Client: The target is the carrier domain of phenolphthiocerol/phthiocerol polyketide synthase subunit C from Mycobacterium tuberculosis.

Target sequence: RAVTERMCARIAAVMGYTDQSTVEPAVPLDKPLTELGLDSLMAVRIRNGARADFGVEPPVALILQGASLHDLTADLMRQL

Starting minibinder: SNPNEPTEEEIEALAENVDKYIDEFEDALEAYEESDEDSESSEDIARKIRNYSRVVKKIIKTLEKFSKDDELAEKFARALKRKFDRVIRKHQ

In silico complex, binder last:
């Protein structure tokens, strides 16, 4: 849960989502990030942020192939 | 740094990733050529080929976008596009 919240905040910051609701996440849990307008630079920044936040790196290809927040969190949890 | 302007490190990361994924793309092409036709494993490999091709194209397009104002991005985009095209031609 803490991993999901940190990843959500990181992804929101990278993609330029500035308005956060305390009730619902700024980034949908199950929607592919590529459908939200993610590009390759954003994917690199998300990978770098995960390295800084958790010490592990999701593959950039996973992000660009249509991973959701849920998929990225699951990948990070497997590496921890 | 400026969120719309990549750092040199980020440009190098994009180039490194596409170079790696071109290698993965070629490995998948070779595996497909050795696989049994119409097998479940050949279908999985074909899917990898399509996915890596899509990822490579996306990253090269991003490098080309930055190449207008960044000589390093231009050099990487040109070199990696040539590498990708050579792999495609080799396996046609």
């Amino acid at each position: 849960r803490a991993v999901t919240e940190r990843m959500c905040a990181r992804i929101a910051a990278v993609m330029g989502y500035t308005d956060q609701s305390t009730v619902e996440p700024a980034v949908p849990l199950d929607k592919p990030l590529t459908e939200l307008g993610l590009d390759s630079l954003m994917a690199v920044r998300i990978r770098n942020g995960a390295r800084a936040d958790f010490g592990v790196e999701p593959p950039v290809a996973l992000i660009l192939q249509g991973a959701s927040l849920h998929d990225l969190t699951a990948d990070l949890m497997r590496q921890l | 740094s400026n969120p719309n302007e990549p750092t040199e490190e980020e440009i190098e990361a994009l180039a490194e990733n596409v170079d790696k994924y071109i290698d993965e793309f070629e490995d998948a092409l070779e595996a497909y050529e050795e696989s049994d036709e119409d097998s479940e494993s050949s279908e999985d490999i074909a899917r990898k080929i399509r996915n890596y091709s899509r990822v490579v194209k996306k990253i090269i397009k991003t490098l080309e976008k930055f190449s207008k104002d960044d000589e390093l991005a231009e050099k990487f985009a040109r070199a990696l596009k040539r590498k990708f095209d050579r792999v495609i031609r080799k396996h046609q």

Consultant: Every structure and outcome here is a model's prediction, with no experiment behind it.

Client: Does binding survive the binder changes N2->L + N51->K + V55->S intact?

Consultant: No, it is predicted to weaken, so the start remains the working design. In the binder's second helix, V55 rests against the target's A61, L64 and Q65, and N51 against that same Q65, while the binder's loop residue N2 only grazes target R45. The variant cannot be placed reliably. Putting a small polar serine on a largely nonpolar patch is a plausible cause, though no change is tested alone.

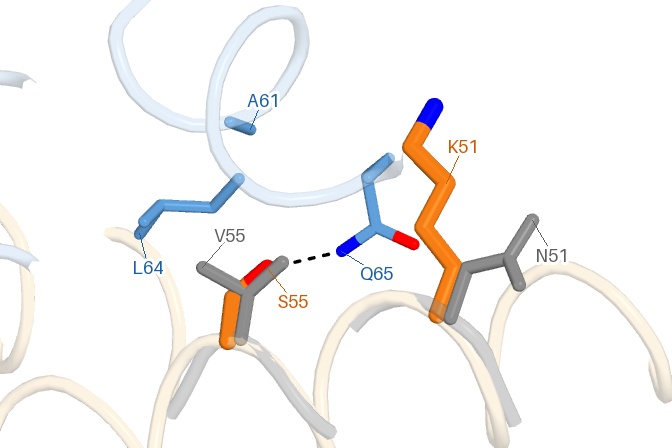
V55->S and N51->K near target A61, L64 and Q65, with old side chains gray, new ones orange and target residues blue. Each close-up shows one of several predicted models, with close polar atoms joined by dashes; the text goes by what most predictions agree on, which may be fewer bonds.

Client: What does E10->A + A13->E do to affinity for the target?

Consultant: It lowers predicted affinity sharply, leaving no dependable pose. E10, in the binder's first helix, lies against target L41 and R45 and forms a salt bridge with the arginine, which alanine cannot do. A glutamate at binder position 13, where alanine only brushes target V44 and R47, apparently fails to compensate.

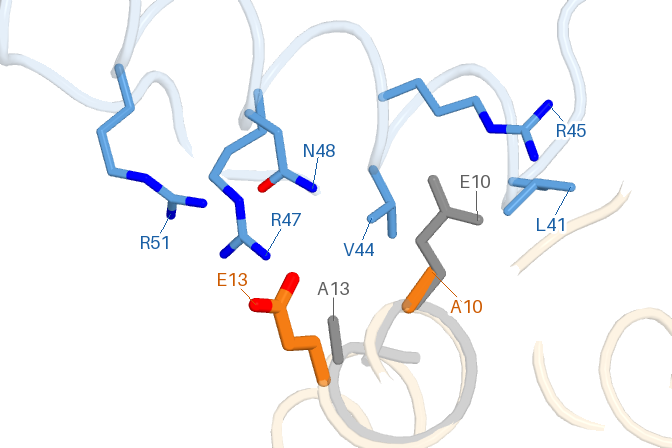
A13->E and E10->A, overlaid on the earlier pose near target L41, V44, R45 and R47.

Client: Is N51->T + V55->H + I59->Y bad news for binding?

Consultant: Yes, the prediction is far worse. These second-helix residues together cover target A61, L64 and Q65, with binder I59 against the leucine. Histidine and tyrosine bring bulkier, more polar rings that may not fit there, but without a trustworthy pose this is only an inference.

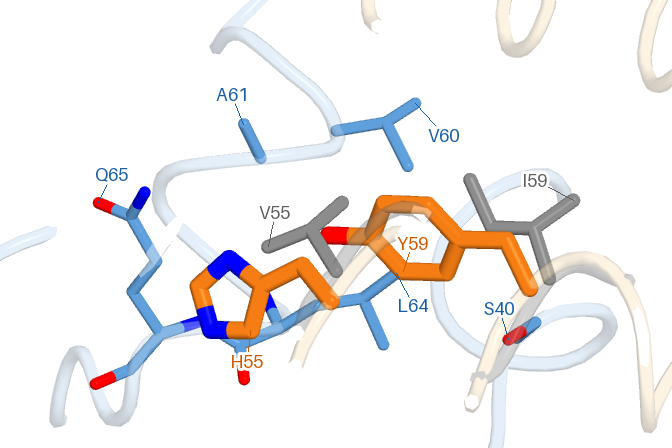
I59->Y and V55->H, overlaid on the earlier pose near target A61, L64 and Q65.

Client: Does binding hold up under E5->P + E10->L?

Consultant: No, it is predicted to weaken greatly, and the binder's placement becomes uncertain. Its loop residue E5 hardly reaches target R45, so suspicion falls on position 10. Leucine could offer a nonpolar surface to target L41, but has no charge to pair with R45.

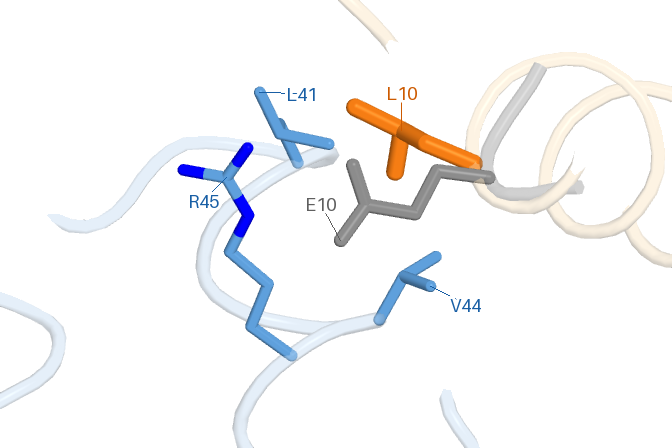
E10->L, overlaid on the earlier pose near target L41, V44 and R45.

Client: How does E5->D + Y21->F + F66->E affect affinity?

Consultant: Computed affinity falls steeply, with no reliable pose. Y21, in the binder's first helix, leans on target A61 and hydrogen-bonds to its backbone, and phenylalanine lacks the hydroxyl for that bond. Binder F66, in the second helix, covers target L41, a poor partner for a charged glutamate. Either loss may matter more than shortening binder E5.

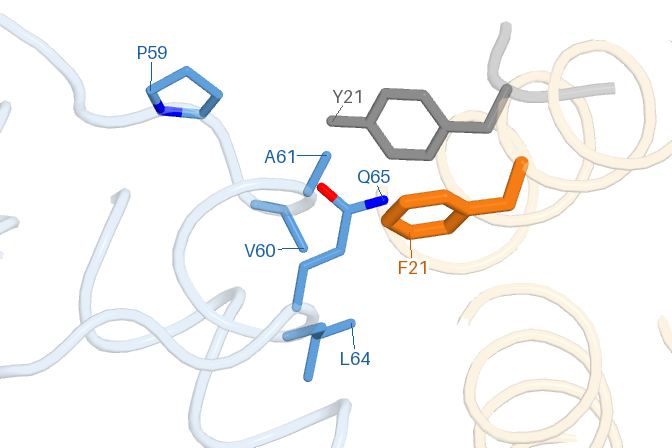
Y21->F near target P59, V60 and A61.

Client: Is N2->P + N51->G bad news for the binder?

Consultant: No, it's good news: predicted binding improves, and this becomes the working design. Binder P2 gives up the faint touch on target R45. At binder position 51, packing against target Q65 gives way to a backbone hydrogen bond with it. Removing the side chain may let the glutamine approach, though the credit cannot be divided between the changes.

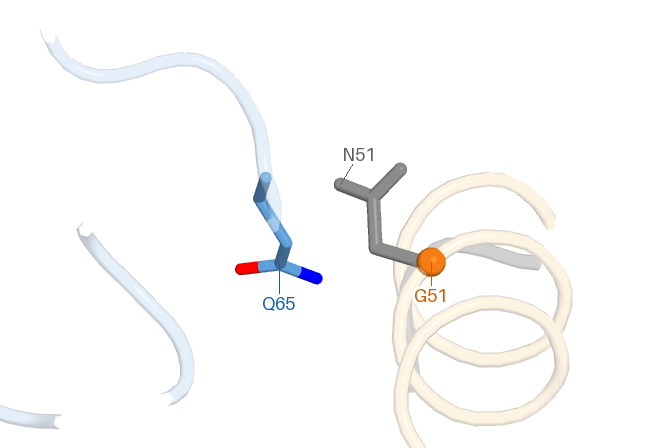
N51->G beside target Q65.

Client: Does binding survive P2->Q intact?

Consultant: Yes, it is predicted to stay about the same. The glutamine reaches target V14, whereas proline has no lasting contact, yet this brings no clear gain. The working design keeps P2.

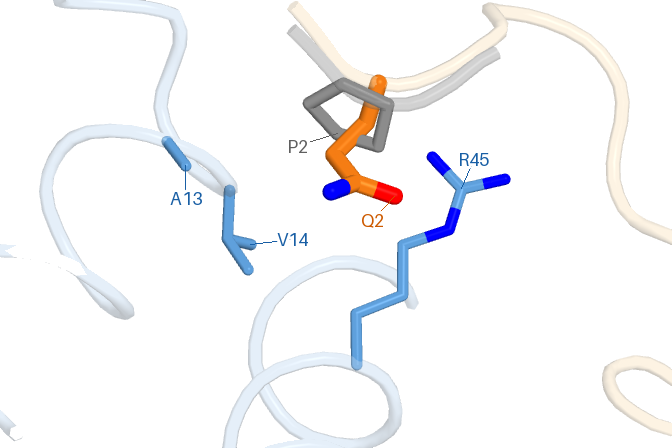
P2->Q near target A13, V14 and R45.

Client: What does P2->E + E10->S do to affinity?

Consultant: It lowers modelled affinity greatly, and no convincing pose remains. Serine is short and neutral, so it cannot reproduce binder E10's salt bridge with target R45 and offers little surface to target L41. That loss is the likelier cause, although the new charge at binder position 2 may contribute.

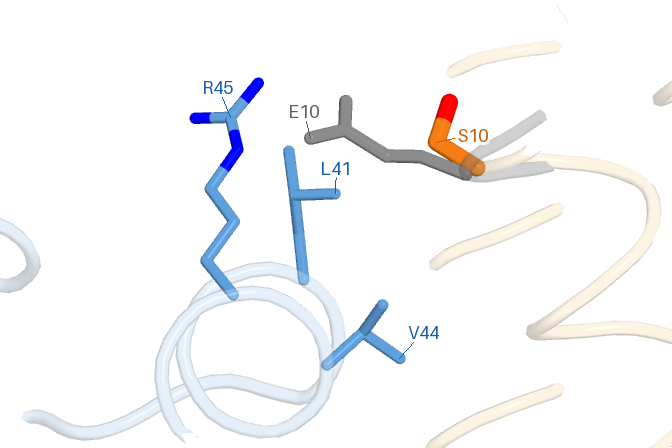
E10->S, overlaid on the earlier pose near target L41, V44 and R45.

Client: Is A13->Q bad news for binding?

Consultant: No, predicted binding improves, and Q13 joins the working design. The alanine in the binder's first helix scarcely reaches target V44 and R47. Glutamine lies against that valine and hydrogen-bonds to target N48. The gain belongs to this lone change, probably because the longer side chain spans the gap and brings its amide to a polar partner.

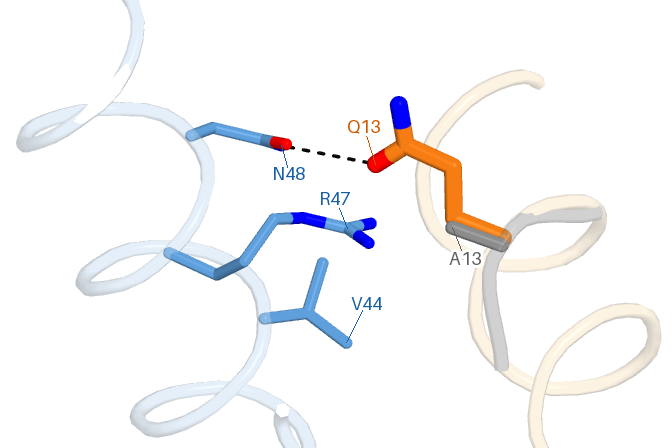
A13->Q near target V44, R47 and N48.

Client: Does binding come through N4->E + E5->P + D19->L intact?

Consultant: Yes, and it is predicted to improve, so all three are carried forward. Binder position 4 goes from skimming target L41 and R45 to a backbone hydrogen bond with R45. Binder position 5 already has such a bond by now, and keeps it as proline. Position 19, in the first helix, has no stable target contact either way. Proline may steady the loop and glutamate may suit the nearby arginine, but neither effect is isolated.

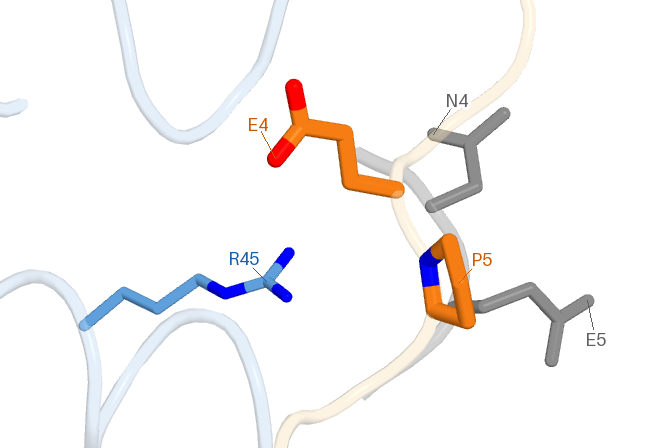
N4->E and E5->P beside target R45.

Client: What happens to affinity with N17->L + D36->N + I49->V?

Consultant: Predicted affinity rises, and all three enter the working design. Position 17, in the binder's first helix, meets target V60 before and after, and leucine is a more natural partner for valine than polar asparagine is. That is the most direct explanation, though binder positions 36 and 49, which stay off the target, could act through the fold.

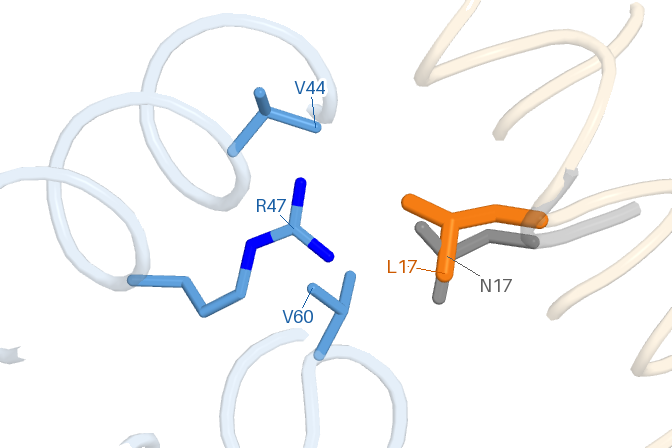
N17->L near target V44, R47 and V60.

Client: Is K57->R bad news for binding?

Consultant: No, the prediction is neither good nor bad. Neither residue at this second-helix position holds on to the target. Elsewhere, a salt bridge that the working design makes between binder K65 and target D39 disappears without evident cost, suggesting it is dispensable. The binder keeps K57.

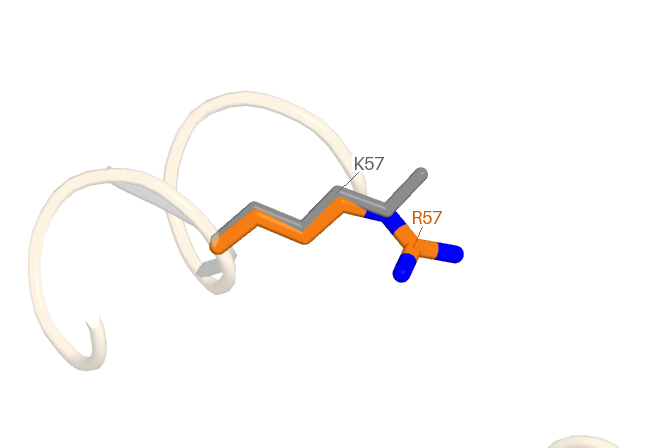
K57->R, with no target residue close enough to draw.

Client: Does binding survive E8->K + V18->A + D69->K?

Consultant: Yes, it is expected to remain intact. Binder positions 8 and 18 in the first helix and 69 in a loop have no persistent target contact before or after, which may explain why even charge reversals pass unnoticed. The changes are not kept.

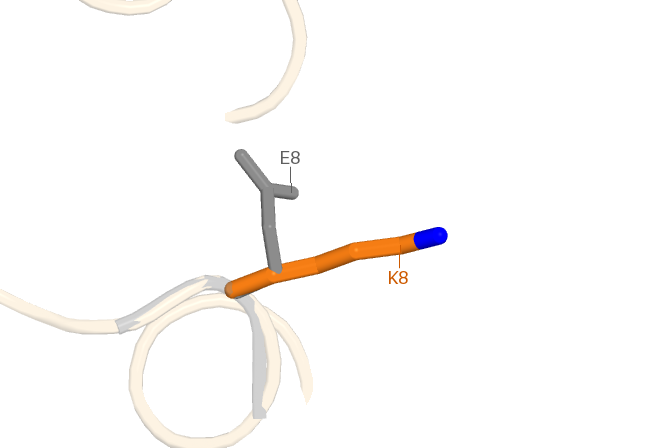
E8->K, with no target residue near enough to show.

Client: What does P5->G + Y21->I + G51->A do to affinity?

Consultant: It lowers predicted affinity sharply. Binder I21 only grazes target A61, losing tyrosine's packing and its hydrogen bond to the backbone. Binder V55 also loses contact with that alanine, and binder K65 its bridge to target D39. Meanwhile, binder G5 keeps the backbone bond to target R45, and binder A51 rests on target Q65, which the glycine by now hardly touches. Losing tyrosine seems the likeliest cause, though a looser loop or the added methyl could contribute.

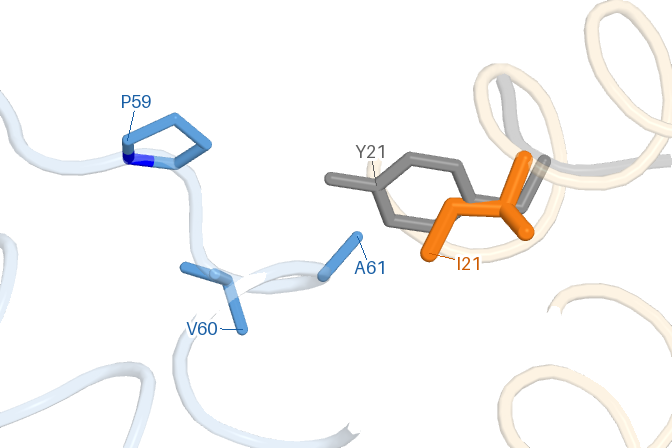
Y21->I near target P59, V60 and A61.

Client: Is K58->M bad news for the binder?

Consultant: No, predicted binding holds steady. This second-helix position keeps its backbone hydrogen bond to target S40. Lysine's hydrogen bond to the backbone of target L64 is replaced by methionine packing against that leucine, apparently an even trade. K58 stays in the working design.

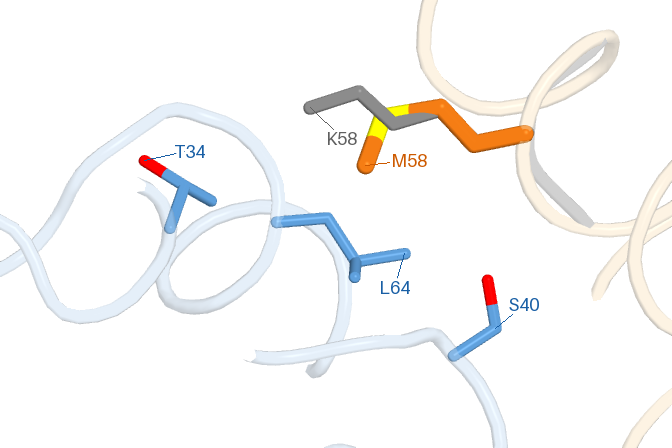
K58->M near target T34, S40 and L64.

Client: Does binding withstand E4->R + E10->P + V55->P?

Consultant: No, it is predicted to weaken greatly, with no credible pose. Proline lacks the backbone NH that a helix relies on, and here it enters both interface helices. It also removes binder E10's charge pairing with target R45 and replaces the valine that fits against target A61, L64 and Q65. Binder R4 may additionally repel the target's arginine.

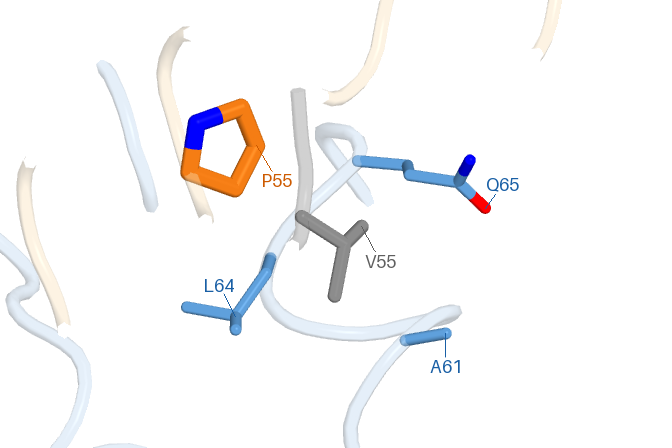
V55->P, overlaid on the earlier pose near target A61, L64 and Q65.

Client: How does affinity respond to E26->D + V55->T + K65->R?

Consultant: Computed affinity drops a long way, and the pose is unresolved. Binder E26 has no regular target contact, and arginine retains the charge that binder K65 presents to target D39. That points tentatively to position 55: threonine is shaped like valine, but swaps a methyl for a hydroxyl beside the target's nonpolar A61 and L64.

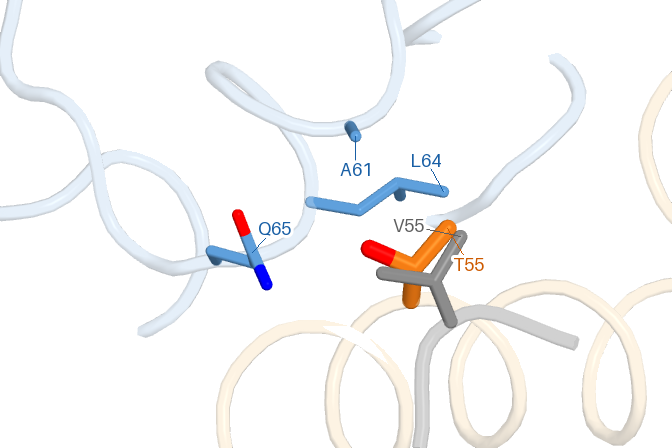
V55->T, overlaid on the earlier pose near target A61, L64 and Q65.

Client: Is E4->D + E10->K + V55->I bad news for binding?

Consultant: Yes, predicted binding is far worse, and the working design stands. Lysine at binder position 10 would face target R45 with a like charge in place of a salt bridge. Isoleucine may crowd the valine's site at target A61, L64 and Q65, and aspartate shortens a loop residue that bonds through its backbone. The variant has no reliable placement, and these effects cannot be separated.

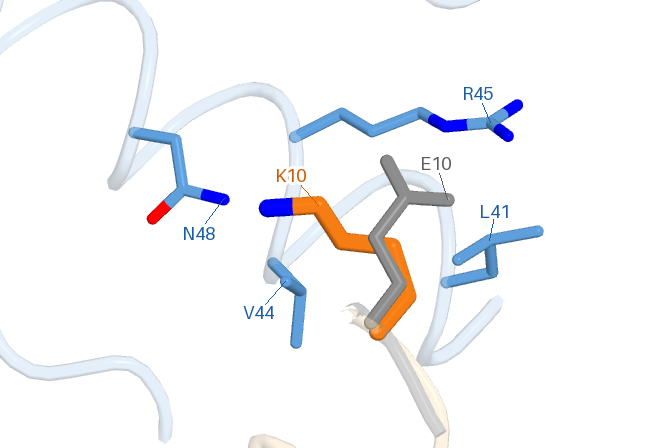
E10->K, overlaid on the earlier pose near target L41, V44, R45 and N48.

Client: Which design is best overall?

Consultant: The working design carrying N2->P + N4->E + E5->P + A13->Q + N17->L + D19->L + D36->N + I49->V + N51->G. It is predicted to bind far better than the start, and its interface is modelled with confidence.

Final sequence: SPPEPPTEEEIEQLAELVLKYIDEFEDALEAYEESNEDSESSEDIARKVRGYSRVVKKIIKTLEKFSKDDELAEKFARALKRKFDRVIRKHQ

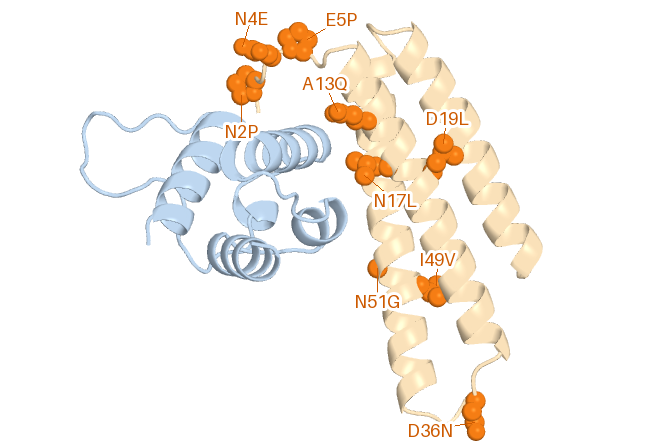
The whole final complex, with the target pale blue, the binder pale orange and side chains that differ from the start as orange spheres.

Client: What does this target want from a binder?

Consultant: The predictions favor nonpolar cover for the target's L41, V44, V60, A61 and L64, with well-placed polar partners alongside. On the binder's first helix, that means glutamate at 10 for target R45, glutamine at 13 for target V44 and N48, leucines at 14 and 17 for target V44 and V60 respectively, and tyrosine at 21 to bond with the backbone of target A61. Of these, only the glutamine's benefit is shown by a single change.

On the second helix, they favor a compact, nonpolar valine at 55 and an isoleucine at 59 against target L64. Binder K58 and T62 hydrogen-bond to target S40, although methionine serves about as well at 58. Binder F66 and the loop's P6 cover target L41, while the backbone of binder E4 and P5 holds target R45. The bridge from binder K65 to target D39 appears optional.

The predictions argue against removing or reversing the charge of binder E10, replacing Y21 with a residue lacking its hydroxyl, and putting polar, larger or helix-breaking residues at 55. Every design that does so fares worse, but each carries other changes too, so these warnings rest on a recurring pattern.